The target is transferrin-binding protein B C-lobe/N-lobe beta-barrel domain-containing protein, from Moraxella.

Target sequence: MPTTGTATYKGFATHVANGAISMPDANFTVDYGNKTVAGTIKAASGEVALAGTISGSQFSGSKNGVSTNGYFYGNNAAELGGTYKNTAGSVSGAYGAKK

Starting antibody Fv, with each chain numbered sequentially: VH: QVQLQQSGAELVKPGASVKLSCKASGYNLTHQWMQWVKQRPGQGLEWIGEIFPKDGGANYNQKFKGKATLTVDTSSSTAYMQLSSLTSEDSAVYYCANIQLIGSYWGQGTTLTVSS VL: DVVMTQTPLSLPVSLGDQASISCRSSQSFPEWLLSLFLHWYLQKPGQSPKLLIYKGSDRASGVPDRFSGSGSGTDFTLKISRVEAEDLGVYFCSQNLQLPYTFGGGTKLEIK

Folding the sequences together gives this model.
């Protein structure tokens, strides 16, 4: 895991909103020094903001009632992937992204 | 160390209900989805659904809506699955699991036998 | 639902043979996305499933390097380069990308 600097990751999600399935773009900004992950699921039904704190090679957190859990993969955290769900069950999905 | 300890085997009559339990240790249950999986003897695995313990929000496989009800008691770190209106088709081993991207942790399974 | 189709259903081998198990998704996704959520499990008799491979290709902790996963898109393969007696059991793939999560039907590895 990198310990300094920032990176952006670009990818996709499978997104479920009120039973409708789509595959929107998913973008992430990671600050390795501050141990933060910020993500955006660019769904036509409404963008979903994700926030997480890095612990080891994993990250988790919640923002606006949406929880996310994820993991970094590959050399120097080349990729990330994870899931997100709101507590009402009306919005959920899974994502993957690369630097 | 993550451990999922499931309740013991159940023998019940058709039409009854049963409540299976899964006690978690070695991780913070409140921030992790708990999944439930059915396996009939000699057959494959079916995902029943999942629950988020912090607030009890659940997602169900449509096949199991009305059959399974997922709940959780965060104070005891225990997840529950109630199965209602039991038939012989519900006879199976039921697993609780914490399925993550890079790992998965499974309970030992609970055998449910529905017999008249 | 995303259907995961495994072949073969039964795979008899001699000790030391190579074994190959296929898993195919009924739906396509962006090239690498499904692989991030593709697991392979071994379930030995009387035990719960045990994770062998995650991300389609990465070995879980403690899994011998004779196990390898590969594939992309809709087609994934688990290979065992040299089968040992402890490898007996049923192998399942799973996709944890799209609800409901689904498992392959299983491949029983049998020693001749």

Every structure and binding change we discuss is a computer prediction, not an experimental observation.

## Design 1

Light-chain F29Y + Q98R likely makes a looser binder than the starting antibody, which remains the current lead. Originally, F29 in CDR-L1 rests on target M23, and Q98 in CDR-L3 on target I21. A new hydroxyl and a positive charge may suit those greasy partners poorly, but the variant has no reliable pose to tell us.

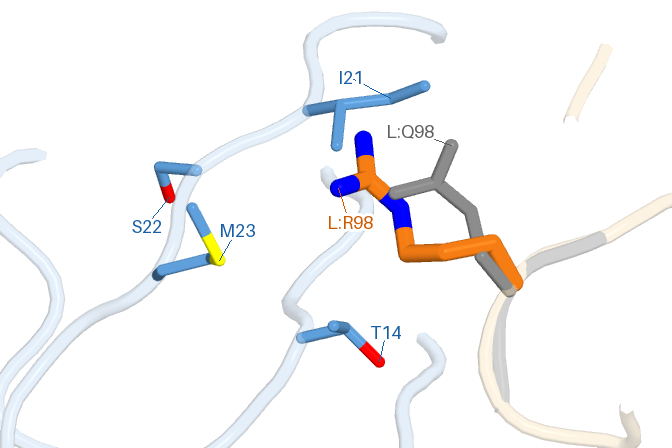
Light-chain Q98R is laid onto the earlier pose near target T14, I21 and M23, with the old side chain gray, the new one orange and target residues blue. Dashes in these pictures mark polar contacts in a single prediction; a bond that most other predictions lack is treated as absent in the text.

## Design 2

The heavy-chain K54E variant is predicted to be a much stronger binder, and it becomes the current lead. In CDR-H2, the lysine has no steady contact, and the glutamate only grazes target S62. Elsewhere, heavy-chain Q32 gains a hydrogen bond to target N69, while heavy-chain W33 bonds to S67 and packs against T87. Light-chain P30 and F37 lose target F12 and Y95, respectively. Perhaps reversing the charge lets the heavy chain settle more favorably.

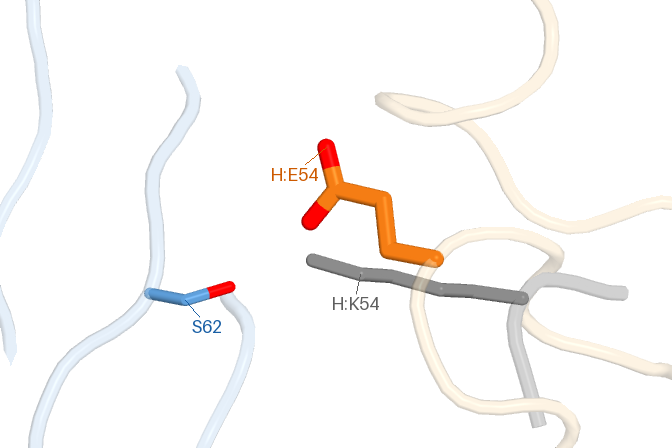
Heavy-chain K54E is shown beside target S62.

## Design 3

If we introduce heavy-chain L101I + light-chain L36Y, the target should find a far looser partner. In the current lead, L101 in CDR-H3 lies on target G70 and Y71, and L36 in CDR-L1 on target Y73. Earlier branching or a bulkier ring could spoil the fit, though the variant cannot be placed with confidence.

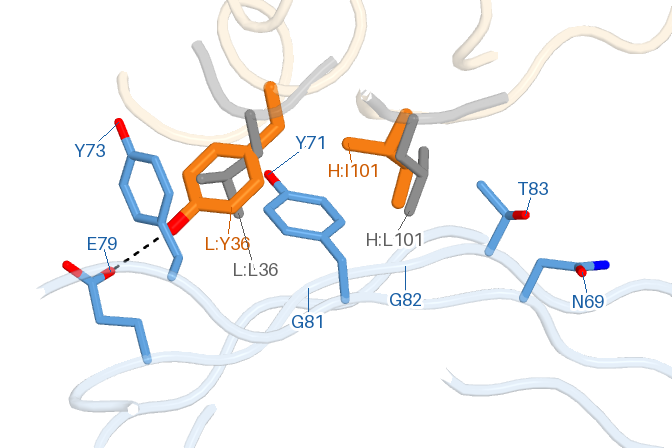
Heavy-chain L101I + light-chain L36Y appears with target Y71, Y73 and G81.

## Design 4

For heavy-chain N59S + light-chain Q98F, the prediction is a large decrease in binding. N59, in CDR-H2, brushes target K85, N86 and G89, while Q98 now barely reaches target I21. Those slight contacts do not explain the loss, and the new pose is uncertain.

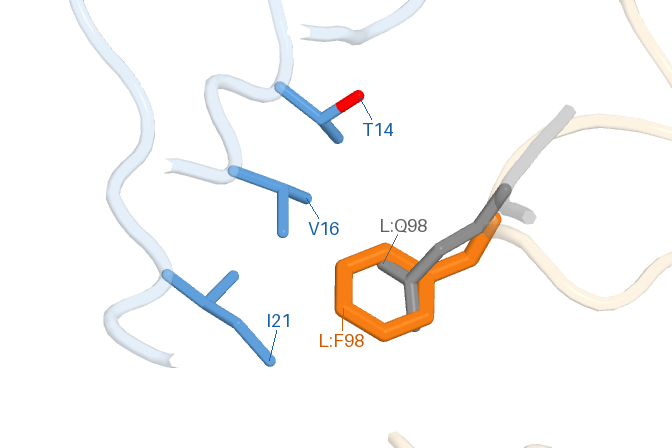
Light-chain Q98F is shown near target T14, V16 and I21.

## Design 5

Once light-chain W32F is introduced, modelled binding becomes much weaker. The CDR-L1 tryptophan covers target G96, A97 and K98; phenylalanine keeps these and adds F12. Heavy-chain L101 and I102 also gain packing, but heavy-chain Q32 and W33 lose the contacts they acquired with K54E. The larger ring may help hold the whole antibody in position.

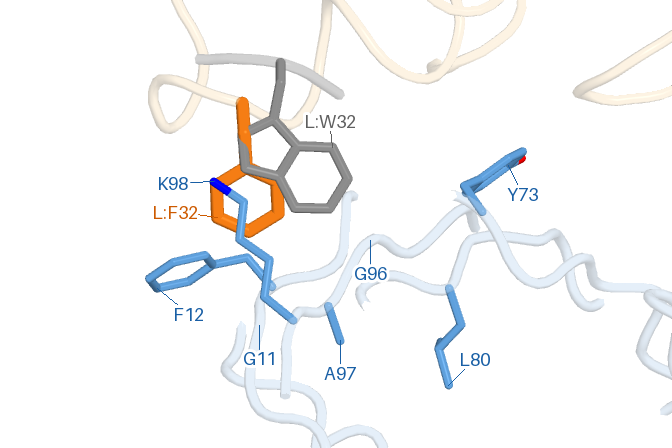
Light-chain W32F appears with target F12, G96, A97 and K98.

## Design 6

Heavy-chain Q100N + light-chain F37Y likely makes a far looser binder than the current lead. Q100 in CDR-H3 skims target Q58, and F37 in CDR-L1 sits on target G82, T83 and A94. A hydroxyl may be hard to accommodate against that flat patch, but we have no dependable pose and cannot separate the mutations.

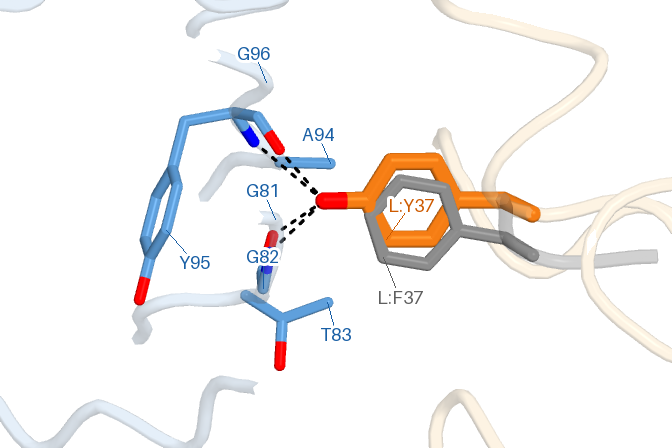
Light-chain F37Y is shown with target G82, T83 and A94.

## Design 7

Built from the current lead, heavy-chain L101Y + light-chain Q98G is predicted to bind much more weakly. One mutation puts a rigid ring where leucine meets target G70 and Y71; the other removes the side chain near target I21. Crowding or extra loop flexibility could be responsible, but the new contacts are unresolved.

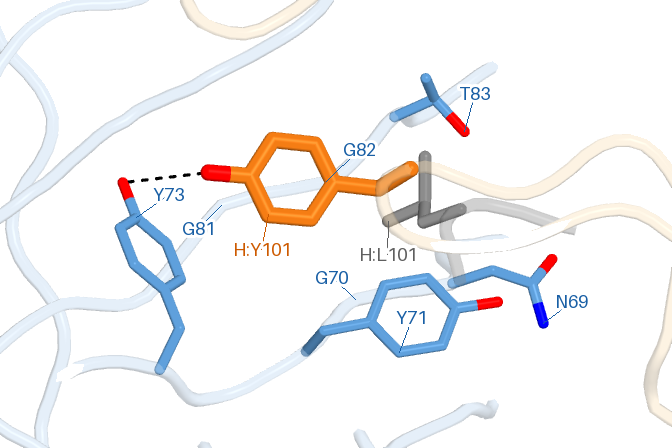
Heavy-chain L101Y appears near target G70, Y71 and Y73.

## Design 8

With light-chain E31D, we expect the target to find a far looser partner. Neither acid makes a steady target contact from this CDR-L1 position, although neighboring light-chain W32 loses its packing on target K98. Shortening the side chain may disturb the loop, but the contacts hardly explain so large an effect.

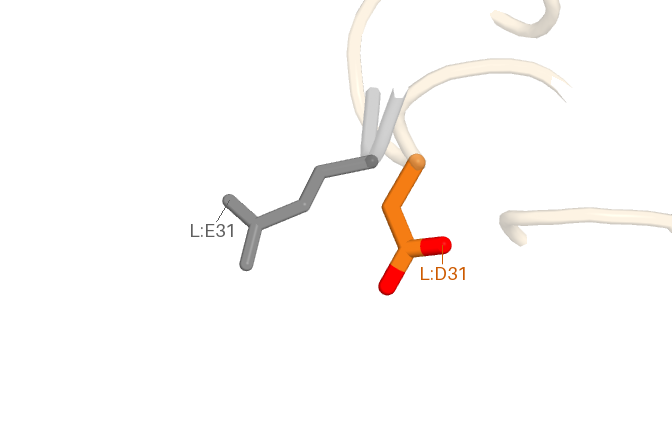
Light-chain E31D is shown with the old binder laid onto the new pose and no target residue close enough to draw.

## Design 9

Heavy-chain G57V + light-chain K55N brings a large decrease in computed binding. In CDR-H2, the glycine grazes target T87, whereas valine grazes A88 and G89. In CDR-L2, both lysine and asparagine lean on target Y73.

The pose shifts. The light chain gains contacts, including a salt bridge from its E31 to target K98, but heavy-chain Q32 and W33 lose their hydrogen bonds, and W33 leaves target T87. As with W32F, gains in one place seem not to repay losses in another.

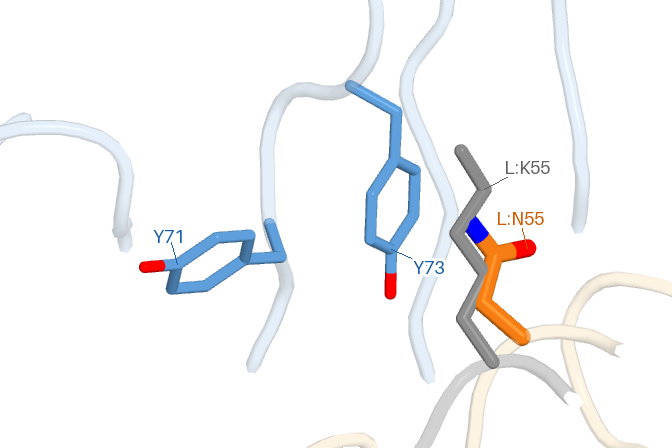
Light-chain K55N is shown beside target Y71 and Y73.

## Design 10

Once heavy-chain Q32M + light-chain Q98W is in place, predicted binding is far weaker. Methionine cannot reproduce the CDR-H1 glutamine's hydrogen bond to target N69, and tryptophan adds considerable bulk near target I21. Either could matter, and no trustworthy pose emerges.

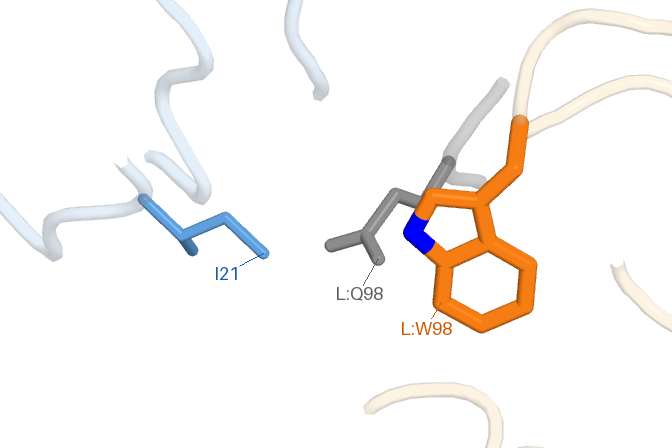
Light-chain Q98W appears next to target I21.

## Design 11

Heavy-chain Q35D + light-chain L97N likely loosens binding greatly. Q35 in CDR-H1 just reaches target K85, while L97 in CDR-L3 packs against target T14 and A94. Making that leucine polar may sacrifice hydrophobic packing, though the variant's placement is unclear.

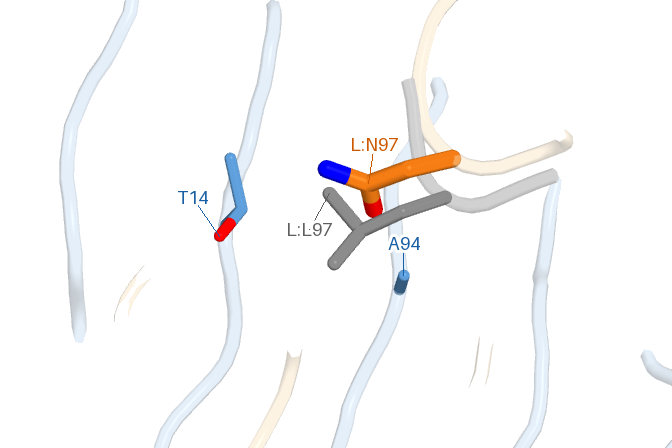
Light-chain L97N is shown with target T14 and A94.

## Design 12

The heavy-chain G57T + light-chain L97D variant is modelled as much weaker than the current lead. It enlarges the glycine near target T87 and puts a charge where leucine meets target T14 and A94. Without a credible pose, we can only suspect that both positions resist such changes, echoing Designs 9 and 11.

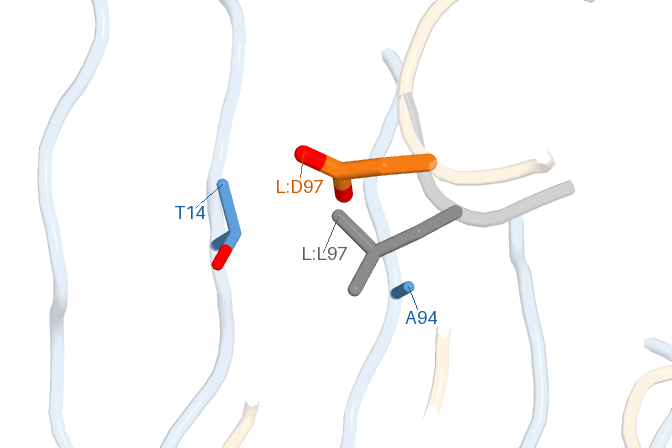
Light-chain L97D appears with target T14 and A94.

## Design 13

Given heavy-chain F52L + L101M, the target should find a tighter partner, so this becomes the current lead. In CDR-H2, F52 contacts target S67 and T87; leucine keeps only T87. Position 101 moves from target G70 and Y71 to Y71, Y73 and G81. Light-chain L33 also gains target A13, while heavy-chain W33 loses its bond to S67, which is evidently dispensable.

Flexible, unbranched methionine may fit among the tyrosines better than leucine, isoleucine or tyrosine, but we cannot credit either mutation alone.

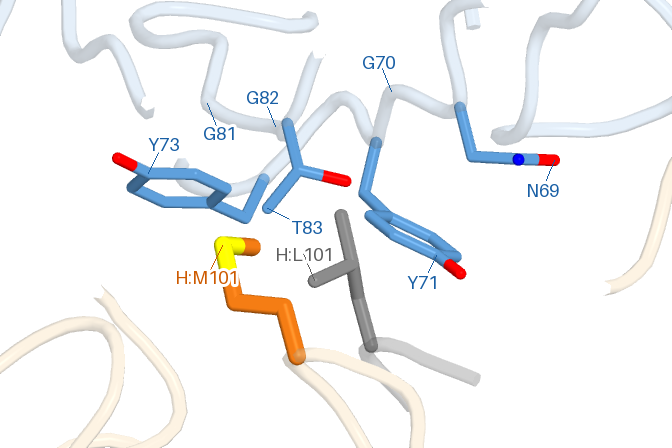
Heavy-chain L101M is shown with target Y71, Y73 and G81.

## Design 14

For light-chain L97I + Q98L, the prediction is an increase in binding, and we carry both forward. Position 97 trades target A94 for packing and a backbone hydrogen bond with T14. Position 98, most recently on target V16, now lies against T14 and I21. Light-chain F29 also gains target M23, and light-chain F37 regains Y95. Two medium-sized aliphatic side chains plausibly seat CDR-L3 more snugly.

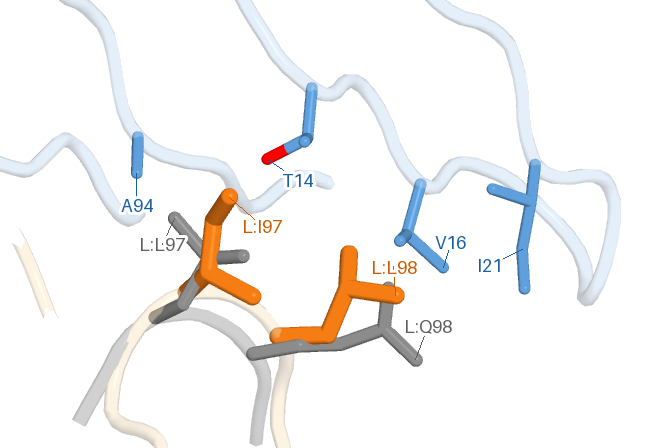
Light-chain L97I + Q98L appears with target T14, V16, I21 and A94.

## Design 15

Once heavy-chain G103P + light-chain I97L is introduced, the binder is predicted to weaken. The restored leucine contacts target T14 and A94 but lacks the backbone hydrogen bond. Neither residue at CDR-H3 position 103 steadily touches the target, yet the loop's contacts change. Heavy-chain Q100 switches its hydrogen bonding from target Y71 to T83 and K85, heavy-chain I102 gains a backbone bond to Y71, and heavy-chain M101 loses both tyrosines. Proline's stiffness, the reversion, or both may be responsible.

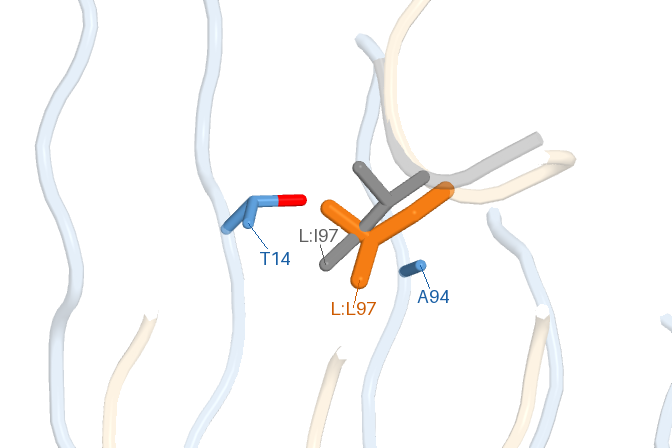
Light-chain I97L is shown with target T14 and A94.

## Design 16

Heavy-chain E50D likely leaves binding about the same, and we keep the current lead. In CDR-H2, aspartate preserves the salt bridge to target K85 but loses glutamate's packing there. Heavy-chain W33, L52 and D55 also lose contacts with target T87. The charge may matter more than the length.

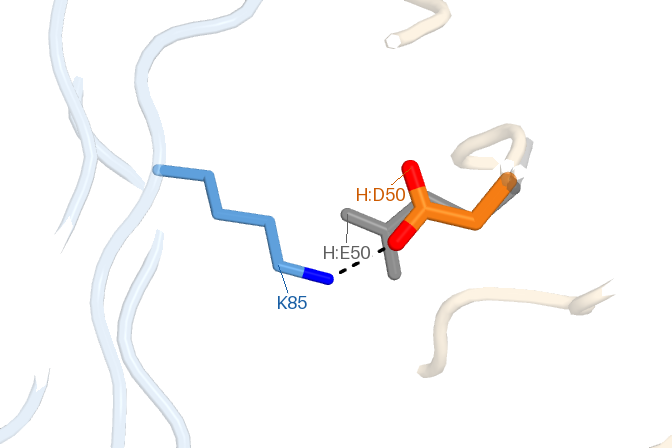
Heavy-chain E50D appears beside target K85.

## What the predictions favor

The best design overall is Design 14, with heavy-chain K54E + F52L + L101M and light-chain L97I + Q98L. It has a confidently modelled interface and is predicted to bind far better than the start.

Its sequence is: VH: QVQLQQSGAELVKPGASVKLSCKASGYNLTHQWMQWVKQRPGQGLEWIGEILPEDGGANYNQKFKGKATLTVDTSSSTAYMQLSSLTSEDSAVYYCANIQMIGSYWGQGTTLTVSS VL: DVVMTQTPLSLPVSLGDQASISCRSSQSFPEWLLSLFLHWYLQKPGQSPKLLIYKGSDRASGVPDRFSGSGSGTDFTLKISRVEAEDLGVYFCSQNILLPYTFGGGTKLEIK

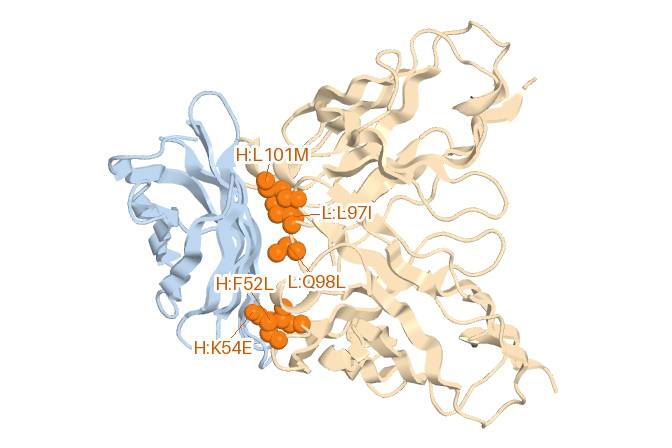
The final complex shows the target in pale blue, the binder in pale orange and side chains that differ from the start as orange spheres.

The predictions favor broad hydrophobic coverage of the target's strands. On the light chain, that means W32 over target F12, A97 and K98, F37 over the G82 and A94 patch, and aliphatic I97 and L98 at target T14 and I21. Light-chain F29 and P30 cover target M23, while light-chain L36 and K55 meet Y73.

On the heavy chain, they favor flexible M101 among target Y71, Y73 and G81, an acid at 50 facing target K85, and glutamate over lysine at 54. Heavy-chain W33, L52 and D55 gather around target T87, and heavy-chain Q100 hydrogen-bonds to Y71.

The clearest things to avoid are light-chain W32F and E31D, each costly alone in the model. Paired mutations argue more tentatively against polar residues at light-chain 97, aromatics, arginine or glycine at light-chain 98, new tyrosines at packed positions, and replacing heavy-chain G57 or G103.